User: The target is a cyclic nucleotide-binding domain-containing protein from Hyphomicrobiales.

Target sequence: MNRLTFRKGETISQRDTALTSLMIGRSGVVAIDERDDNETLELSRLAPGDFFGERGVLLGALEFADYRALTAAVIYEVPKDKIAQIMRERPAIAEELALLLDNRTRAEEALHRDDHPHASAHQLALSKRIRQLSMV

Starting nanobody, numbered sequentially: EVQLVESGGGQVETGGSLRLSCQASGSTSSIRNMAWFRQRPGKEREFVATIDYDVGLITYGSSVKGRFTISRDNAKSTVYLQMNSLKPEDTAVYYCYAVTRRSESWGQGTQVTVSS

In silico complex, binder last:
Amino acid sequence: MNRLTFRKGETISQRDTALTSLMIGRSGVVAIDERDDNETLELSRLAPGDFFGERGVLLGALEFADYRALTAAVIYEVPKDKIAQIMRERPAIAEELALLLDNRTRAEEALHRDDHPHASAHQLALSKRIRQLSMV
Amino acid sequence: EVQLVESGGGQVETGGSLRLSCQASGSTSSIRNMAWFRQRPGKEREFVATIDYDVGLITYGSSVKGRFTISRDNAKSTVYLQMNSLKPEDTAVYYCYAVTRRSESWGQGTQVTVSS
């Protein structure tokens, strides 16, 4: 697990990037931005304990939004190979990640019009468990 | 570029089995991940199963776990979906999906119909 720091305004990840790590917020706020040709529109925000990158880690998929440090931020980066190890050793975590992917994928497909949903208490607990397991 | 062609769809009774195939062609060495999605009537396309080509990670949607199995044939650039214990709720168009470093590709879809 790597600890990344970002200053206010820095880009954490650009759209059309296939992330190879799960990105877990430790501190600060991350904005999710849609870019069209001339405009940037903030779709949603990620709070500490929230995460992204599951599309890249699980599907290899490209991110469709930019992630920007709205404040100074600390992100824990958990590489794909560590996620794979955790999922093999902890089937319950694997099931929870699959459910999260399914839910996020359906929301994106259904609406195209909708924001990235805020993390639930369940999702925050999941990210904490993954973070703790990746600290070794 | 990668082109994907699904096959193996059809009609089957509840409790039956089908095996879907997805043949990839083109720049197949650039594929990083393959997956199956499905679109049920009147619903959004949903995730079914995925296989990562780097670390071999396999992930299933909750509605199909334990009944469906994704696998690949490395020599033929082919991915399979073995579908067992089929239910009417599994009736959908099934799409193959591949991700490369530069792009995503979708197949044309193959219809699966599960009768009561």
């Amino acid at each position: 697990m790597n600890r990344l720091t970002f200053r206010k305004g820095e880009t954490i990840s650009q759209r059309d990037t296939a992330l190879t790590s799960l990105m877990i917020g430790r501190s600060g706020v991350v904005a999710i931005d849609e870019r069209d040709d001339n405009e940037t529109l903030e779709l949603s925000r990620l709070a500490p304990g929230d995460f992204f990158g599951e599309r890249g880690v699980l599907l290899g998929a490209l991110e469709f939004a930019d992630y920007r440090a709205l404040t100074a931020a600390v992100i824990y980066e958990v590489p794909k190979d560590k996620i794979a190890q955790i999922m093999r050793e902890r089937p319950a975590i694997a099931e929870e990640l699959a459910l999260l992917l399914d839910n996020r994928t359906r929301a994106e497909e259904a609406l195209h019009r909708d924001d990235h949903p805020h993390a639930s208490a369940h999702q925050l607990a999941l990210s904490k468990r993954i973070r703790q397991l990746s600290m070794v | 570029e990668v082109q994907l062609v699904e096959s193996g769809g059809g009609q089957v009774e509840t409790g039956g089995s089908l095996r879907l195939s997805c043949q990839a062609s083109g720049s197949t060495s650039s594929i990083r991940n393959m997956a199956w999605f499905r679109q049920r009537p009147g619903k959004e396309r949903e995730f079914v199963a995925t296989i990562d080509y780097d670390v071999g990670l396999i992930t299933y949607g909750s509605s199909v776990k334990g009944r469906f199995t994704i696998s690949r044939d490395n020599a033929k650039s082919t991915v399979y979906l073995q579908m067992n214990s089929l239910k009417p709720e599994d009736t959908a168009v099934y799409y193959c999906y591949a991700v490369t470093r530069r792009s995503e590709s979708w197949g044309q879809g193959t219809q699966v119909t599960v009768s009561s």

Reply: All structures and outcomes here are computed, and none is measured.

User: What does Ala35→Ser + Val55→Ile do to the nanobody? Ala35 grazes target Leu59, while Val55 in CDR2 rests against target Lys80 and Asp81.

Reply: Predicted binding is improved, and this candidate becomes the reference. Ser35 still grazes Leu59, and Ile55 keeps only Lys80. The contacts do not explain the gain.

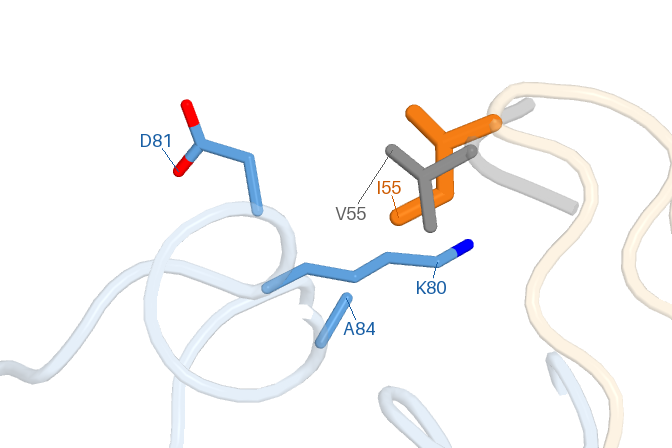
Val55→Ile near target Lys80, Asp81 and Ala84, with the old side chain gray, the new one orange and target residues blue. Each close-up shows one of several predicted models, with close polar atoms joined by dashes; only those that persist from model to model count as bonds in the text.

User: And Asn33→Gln + Asp52→Asn? Asn33 in CDR1 hydrogen-bonds to the target backbone at Leu58 and Leu59, and Asp52 forms a salt bridge with target Lys80.

Reply: Predicted binding is sharply reduced, with no reliable placement of the nanobody. Glutamine may be too long for those hydrogen bonds, and asparagine lacks the charge for the bridge.

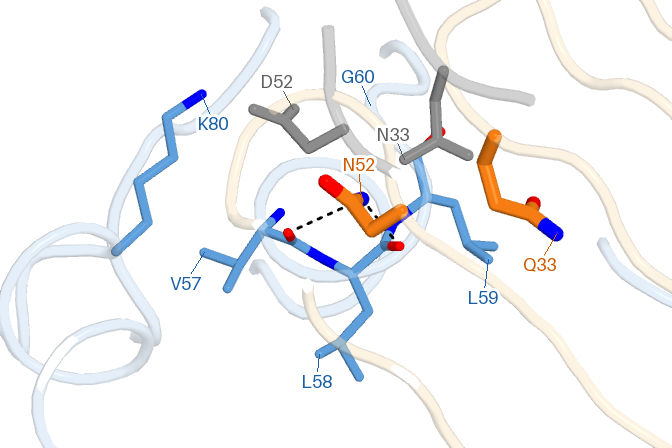
Asn33→Gln + Asp52→Asn beside target Leu58, Leu59 and Lys80.

User: What about Arg32→Thr + Tyr97→Phe? Arg32 brushes target Ala18, and Tyr97 in CDR3 brushes target Arg55 and Ala61.

Reply: The pair improves predicted binding and gives a new reference. Thr32 makes no lasting contact, while Phe97 settles against Ala61. Binder Glu104 gains a hydrogen bond to target Leu62's backbone, though Asn33 loses its bond to Leu58. A ring without the hydroxyl may better suit alanine's nonpolar surface.

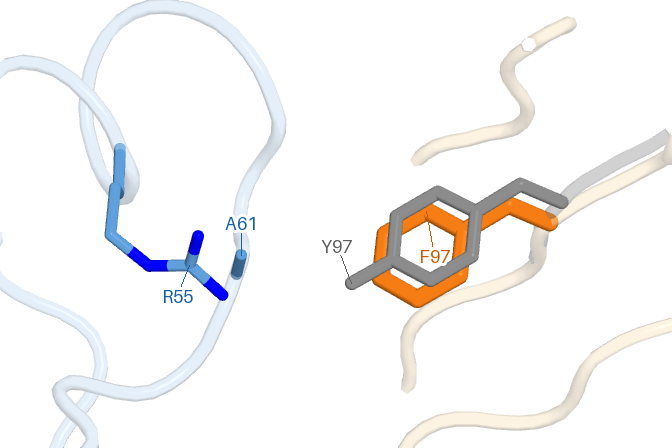
Tyr97→Phe with target Arg55 and Ala61.

User: How about Ile55→Asp + Arg102→Trp? Ile55 leans on target Lys80, and Arg102 skims target Leu62.

Reply: Predicted binding is greatly reduced, and the complex has no dependable arrangement. Aspartate might seem a natural partner for lysine, but it removes nonpolar surface and approaches target Asp81. The bulky tryptophan could equally be responsible.

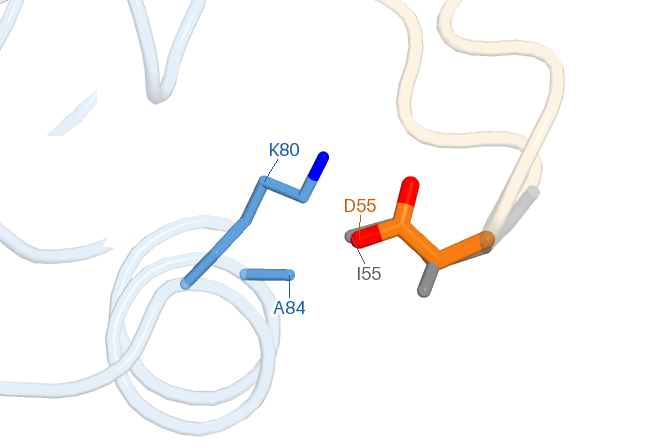
Ile55→Asp overlaid on the earlier design's pose, near target Lys80 and Ala84.

User: What happens with Arg102→Pro + Glu104→Gln? Besides Arg102's light touch on target Leu62, Glu104 contacts target Ala61, hydrogen-bonds to Leu62's backbone and forms a salt bridge with target Arg55.

Reply: Predicted binding is improved, so both substitutions join the reference. Gln104 gives up the bridge and Ala61 but keeps the hydrogen bond, and Pro102 still skims Leu62. Binder Arg101 now reaches target Ala18, and Ile55's backbone bonds to target Arg88. Proline may steady CDR3 in a helpful shape.

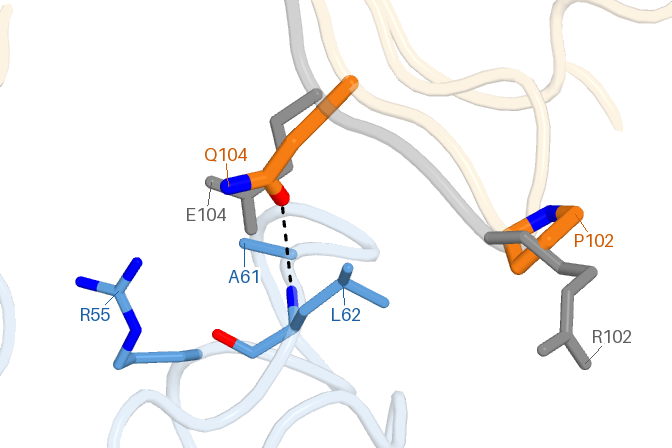
Arg102→Pro + Glu104→Gln with target Arg55, Ala61 and Leu62.

User: Consider Leu57→Thr + Arg101→Gln. Leu57 in CDR2 lies against target Ala84 and Met87. Arg101 touches target Ala18, close to the like-charged Lys80.

Reply: Here predicted binding is heavily reduced. Both new side chains only graze the target, and the Ile55 hydrogen bond disappears, as does the salt bridge between binder Arg45 and target Glu109. The lost packing probably outweighs any relief from charge repulsion.

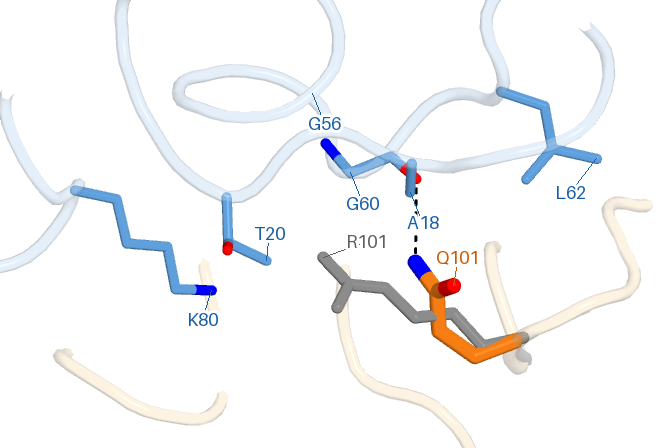
Arg101→Gln near target Ala18, Gly60 and Lys80.

User: And Ser35→Ala + Gly56→Leu? These binder residues make faint contact with target Leu59 and Arg88, respectively.

Reply: Predicted binding is reduced. Ala35 sits much as serine does, Leu56 finds no steady partner, and Arg101 leaves target Ala18. Glycine may allow a CDR2 turn that leucine strains.

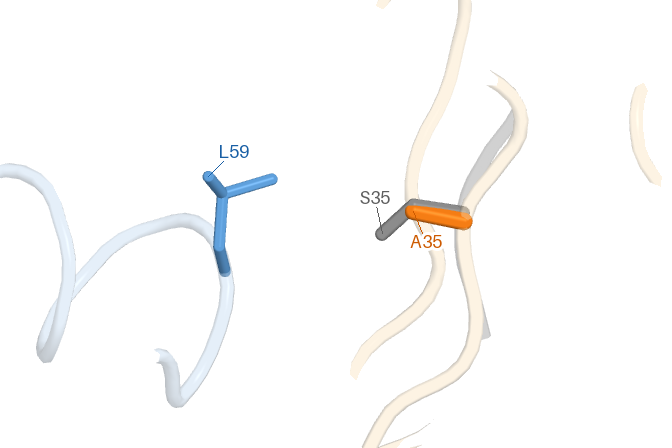
Ser35→Ala beside target Leu59.

User: What if the pair is Ser35→Ala + Phe97→Tyr? Ser35 is at the edge of target Leu59, and Phe97 rests on target Ala61.

Reply: The result is strongly reduced predicted binding. Tyr97 only brushes Leu59 and Ala61, and framework residues Phe37, Glu44 and Phe47 lose interactions with the target helix spanning Asp102 to Arg106. The previous candidate also carries Ala35 and suffers less, which suggests that phenylalanine matters at 97.

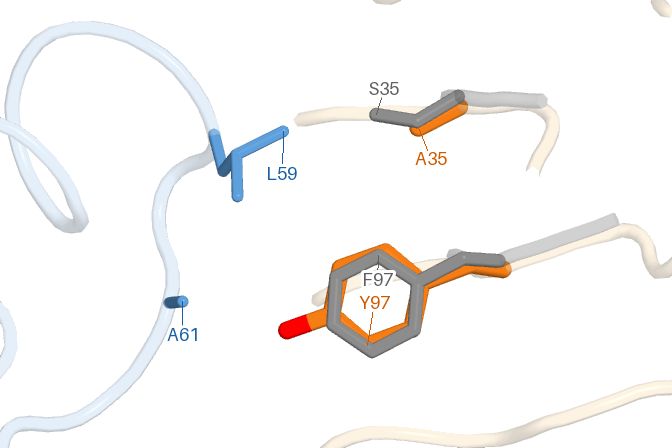
Ser35→Ala + Phe97→Tyr with target Leu59 and Ala61.

User: How does Ile55→Arg + Arg101→Lys fare? Ile55 contacts target Lys80 and Arg88, while Arg101 contacts target Ala18.

Reply: Predicted binding is much reduced, and no credible docking emerges. Arg55 would bring positive charge near Lys80 and Arg88. Since the aspartate candidate also fares badly, the site may prefer a nonpolar side chain, although neither substitution is seen alone.

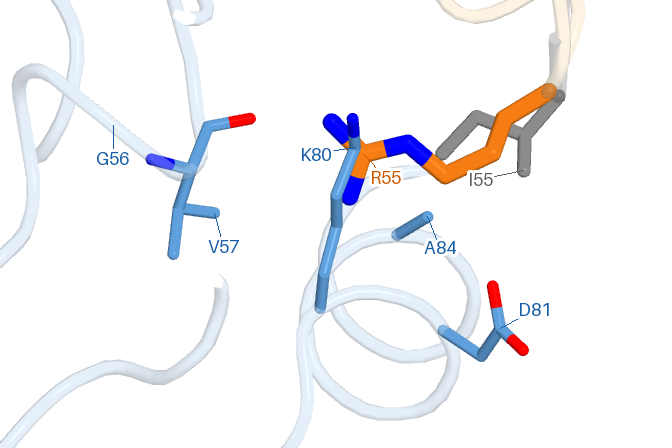
Ile55→Arg overlaid on the earlier design's pose, near target Lys80, Asp81 and Ala84.

User: What about Thr50→Ile + Val99→Ile? Thr50 in CDR2 sits against target Leu59, and Val99 in CDR3 against target Gly60.

Reply: This reduces predicted binding severely, leaving the nanobody's position uncertain. Both side chains grow, and there may be little spare room around this part of the target.

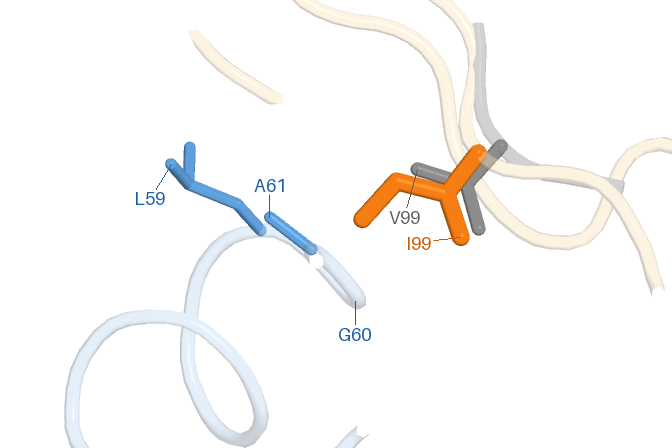
Val99→Ile overlaid on the earlier design's pose, beside target Leu59, Gly60 and Ala61.

User: And Asn33→Ser + Val99→Asp? Asn33 hydrogen-bonds to target Leu59's backbone, and Val99 covers neighboring Gly60.

Reply: Predicted binding is sharply reduced, without a trustworthy complex. Serine may fall short of the backbone, while aspartate would put charge against a largely nonpolar patch.

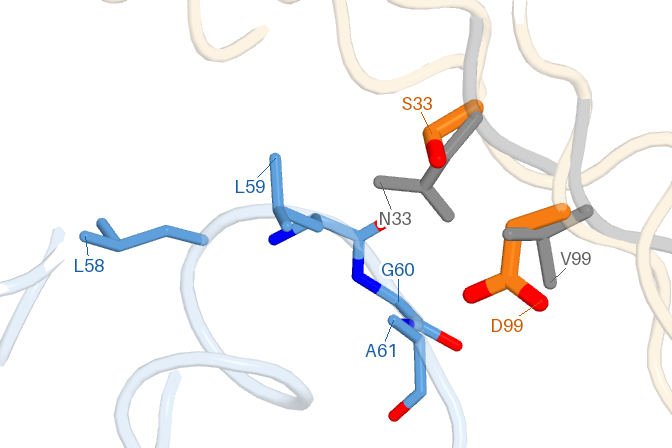
Asn33→Ser + Val99→Asp overlaid on the earlier design's pose, near target Leu58 through Ala61.

User: What does Asn33→His + Leu57→Ile do? Asn33 holds target Leu59, and Leu57 spans target Ala84 and Met87.

Reply: It reduces predicted binding. His33 touches Leu59 and Gly60 and hydrogen-bonds to target Lys80, but loses the backbone bond. Ile57 retains only Ala84. The new interactions, including a salt bridge from binder Glu46 to target Arg106, apparently do not repay those losses.

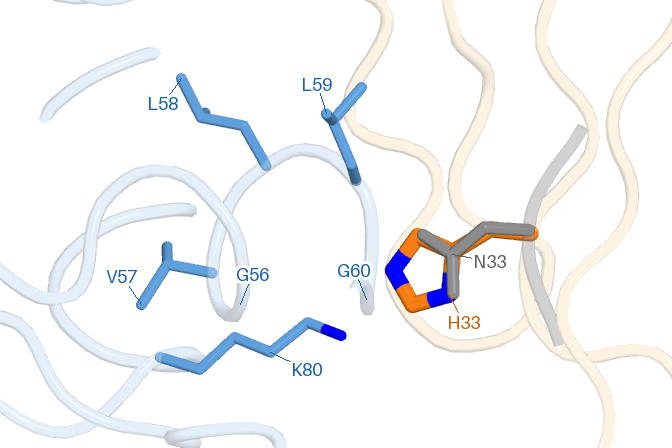
Asn33→His with target Leu59, Gly60 and Lys80.

User: How about Asp52→Gln + Leu57→Val? Asp52 pairs with target Lys80, and Leu57 reaches target Ala84 and Met87.

Reply: Predicted binding is greatly reduced, and the binding mode is unresolved. Glutamine cannot form the salt bridge, and valine is probably too short to reach Met87.

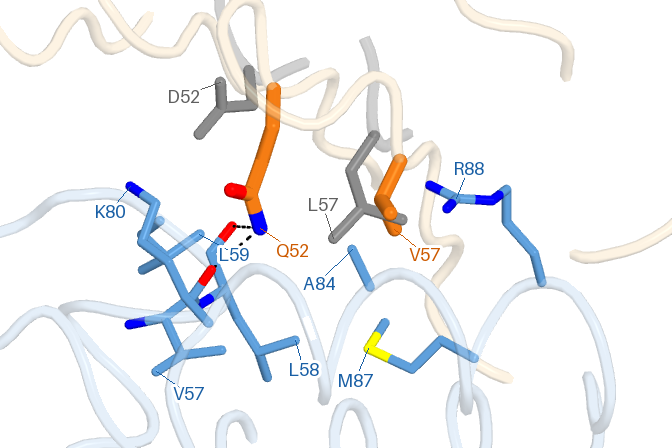
Asp52→Gln + Leu57→Val near target Lys80, Ala84 and Met87.

User: Consider Asn33→Asp + Gly56→Ala. Asn33 bonds to target Leu59's backbone, and binder Gly56 lightly meets target Arg88.

Reply: With these, predicted binding is heavily reduced and no convincing placement appears. Aspartate matches asparagine's size but cannot normally donate a hydrogen bond to a backbone carbonyl. Alanine may also hinder the CDR2 turn.

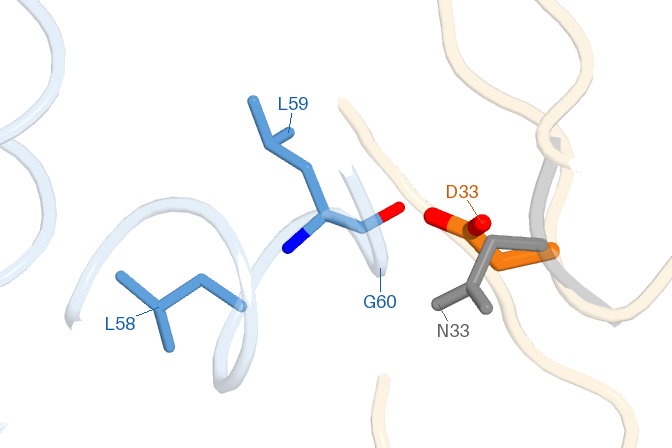
Asn33→Asp overlaid on the earlier design's pose, beside target Leu58, Leu59 and Gly60.

User: What about Thr59→Leu + Gln104→Tyr? Binder Thr59 touches target Ala98, and Gln104 hydrogen-bonds to target Leu62's backbone.

Reply: Predicted binding is reduced. The new leucine adds target Leu58, Met87 and Ala94, but Tyr104 has no stable contact, Phe97 leaves Ala61, and Ile55 loses its hydrogen bond. Loosening CDR3 may cost more than the extra packing provides.

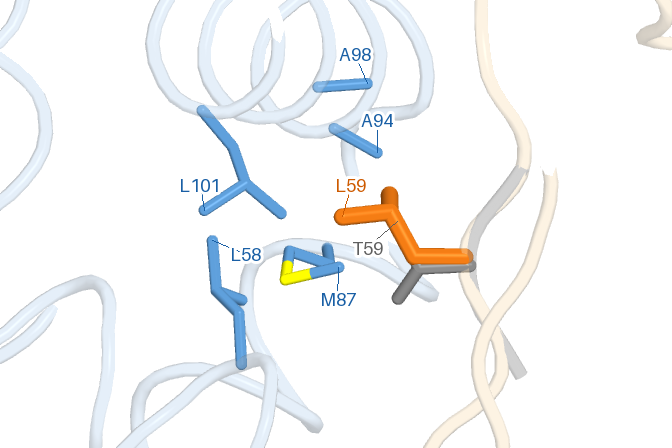
Thr59→Leu among target Leu58, Met87, Ala94 and Ala98.

User: And Thr50→Gln + Leu57→Tyr? Thr50 meets target Leu59, while Leu57 meets target Ala84 and Met87.

Reply: Predicted binding is severely reduced, with no well-defined complex. Both replacements are larger and may crowd the interface. Since smaller and differently branched residues at 57 also accompany losses, leucine's particular shape seems to count.

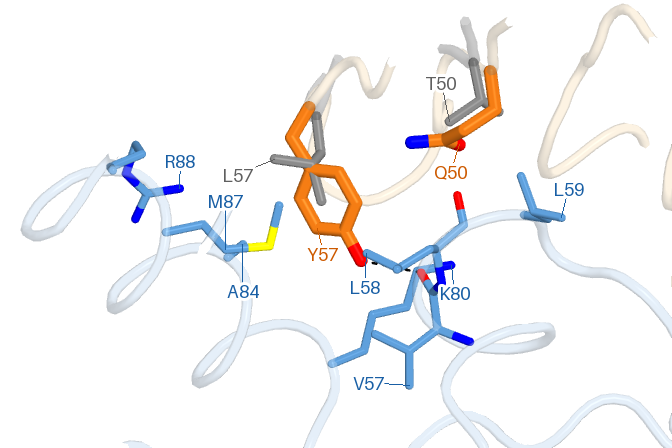
Thr50→Gln + Leu57→Tyr near target Leu59, Ala84 and Met87.

User: What happens with Ser35→Gly + Pro102→His? The old residues just brush target Leu59 and Leu62, respectively.

Reply: The pair strongly reduces predicted binding. Gly35 loses its contact, and His102 still brushes Leu62. Binder Ser62 gains hydrogen bonds to target Asp102, but Phe37 and Glu44 slip off target Thr105 and Arg106. Added flexibility may shift the nanobody, though the local contacts explain little.

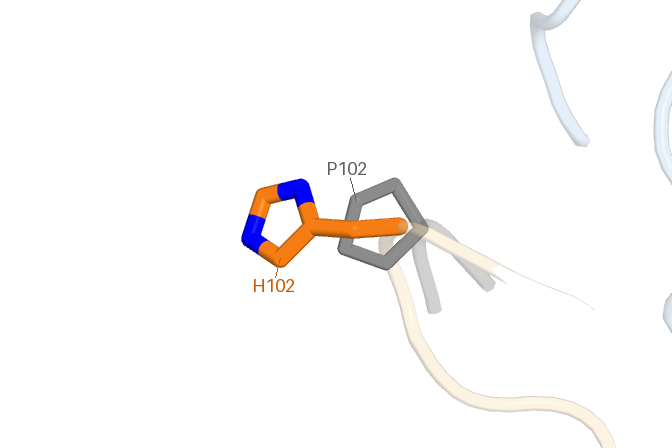
Pro102→His, with no target residue close enough to be drawn.

User: How does Asn33→Ser + Asp52→Pro fare? Asn33 bonds to target Leu59's backbone, and Asp52 bridges to target Lys80.

Reply: Predicted binding is much reduced, and the nanobody cannot be placed with confidence. The salt bridge becomes impossible and the hydrogen bond is probably lost, while proline may distort CDR2.

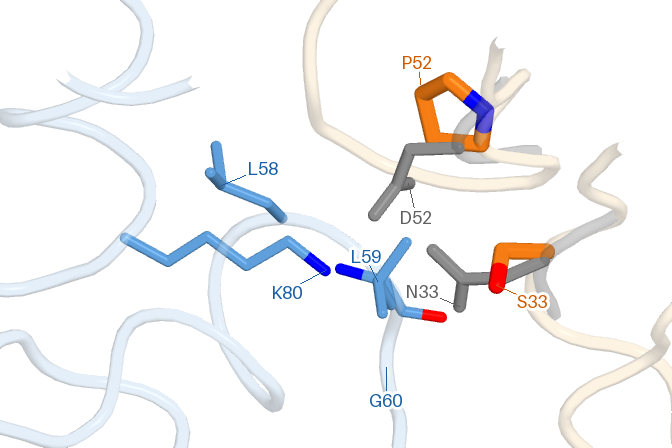
Asn33→Ser + Asp52→Pro overlaid on the earlier design's pose, near target Leu58, Leu59 and Lys80.

User: Which design is best overall, and what does this target want?

Reply: The best is the reference carrying Arg32→Thr + Ala35→Ser + Val55→Ile + Tyr97→Phe + Arg102→Pro + Glu104→Gln. Its predicted binding is greatly improved over the start, with moderate confidence in the interface.

Final sequence: EVQLVESGGGQVETGGSLRLSCQASGSTSSITNMSWFRQRPGKEREFVATIDYDIGLITYGSSVKGRFTISRDNAKSTVYLQMNSLKPEDTAVYYCFAVTRPSQSWGQGTQVTVSS

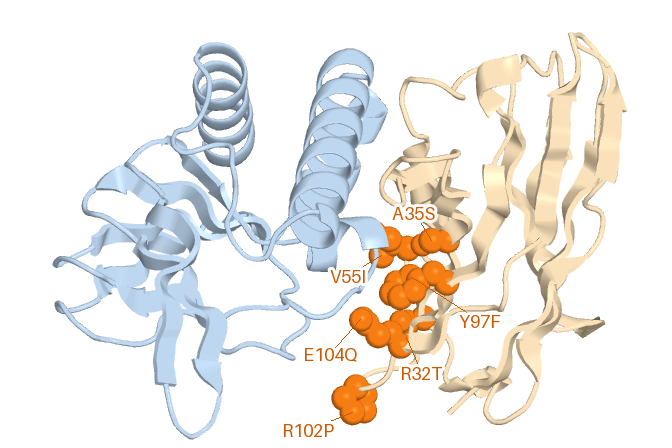
The whole final complex, with the target pale blue, the binder pale orange and side chains that differ from the start as orange spheres.

The predictions favor a close fit around target Leu59 to Leu62. Binder Asn33 and Gln104 offer neutral amides to the backbone, compact Thr50 and Val99 fit against Leu59 and Gly60, and Phe97 covers Ala61. Along the target helix from Lys80 to Arg88, they favor a negative charge at binder position 52, nonpolar isoleucine at 55 and leucine at 57. The framework, never varied, also contributes: Phe37 and Phe47 flank target Leu59, while Arg45 and Lys65 pair with target Glu109 and Glu95.

Because every substitution comes paired, these preferences are inferences. The predictions argue against replacing Asn33 or Leu57, neutralizing Asp52, putting charge at 55 or 99, enlarging Thr50 or Val99, and giving up Ser35, Gly56 or Pro102 merely because they make so little contact.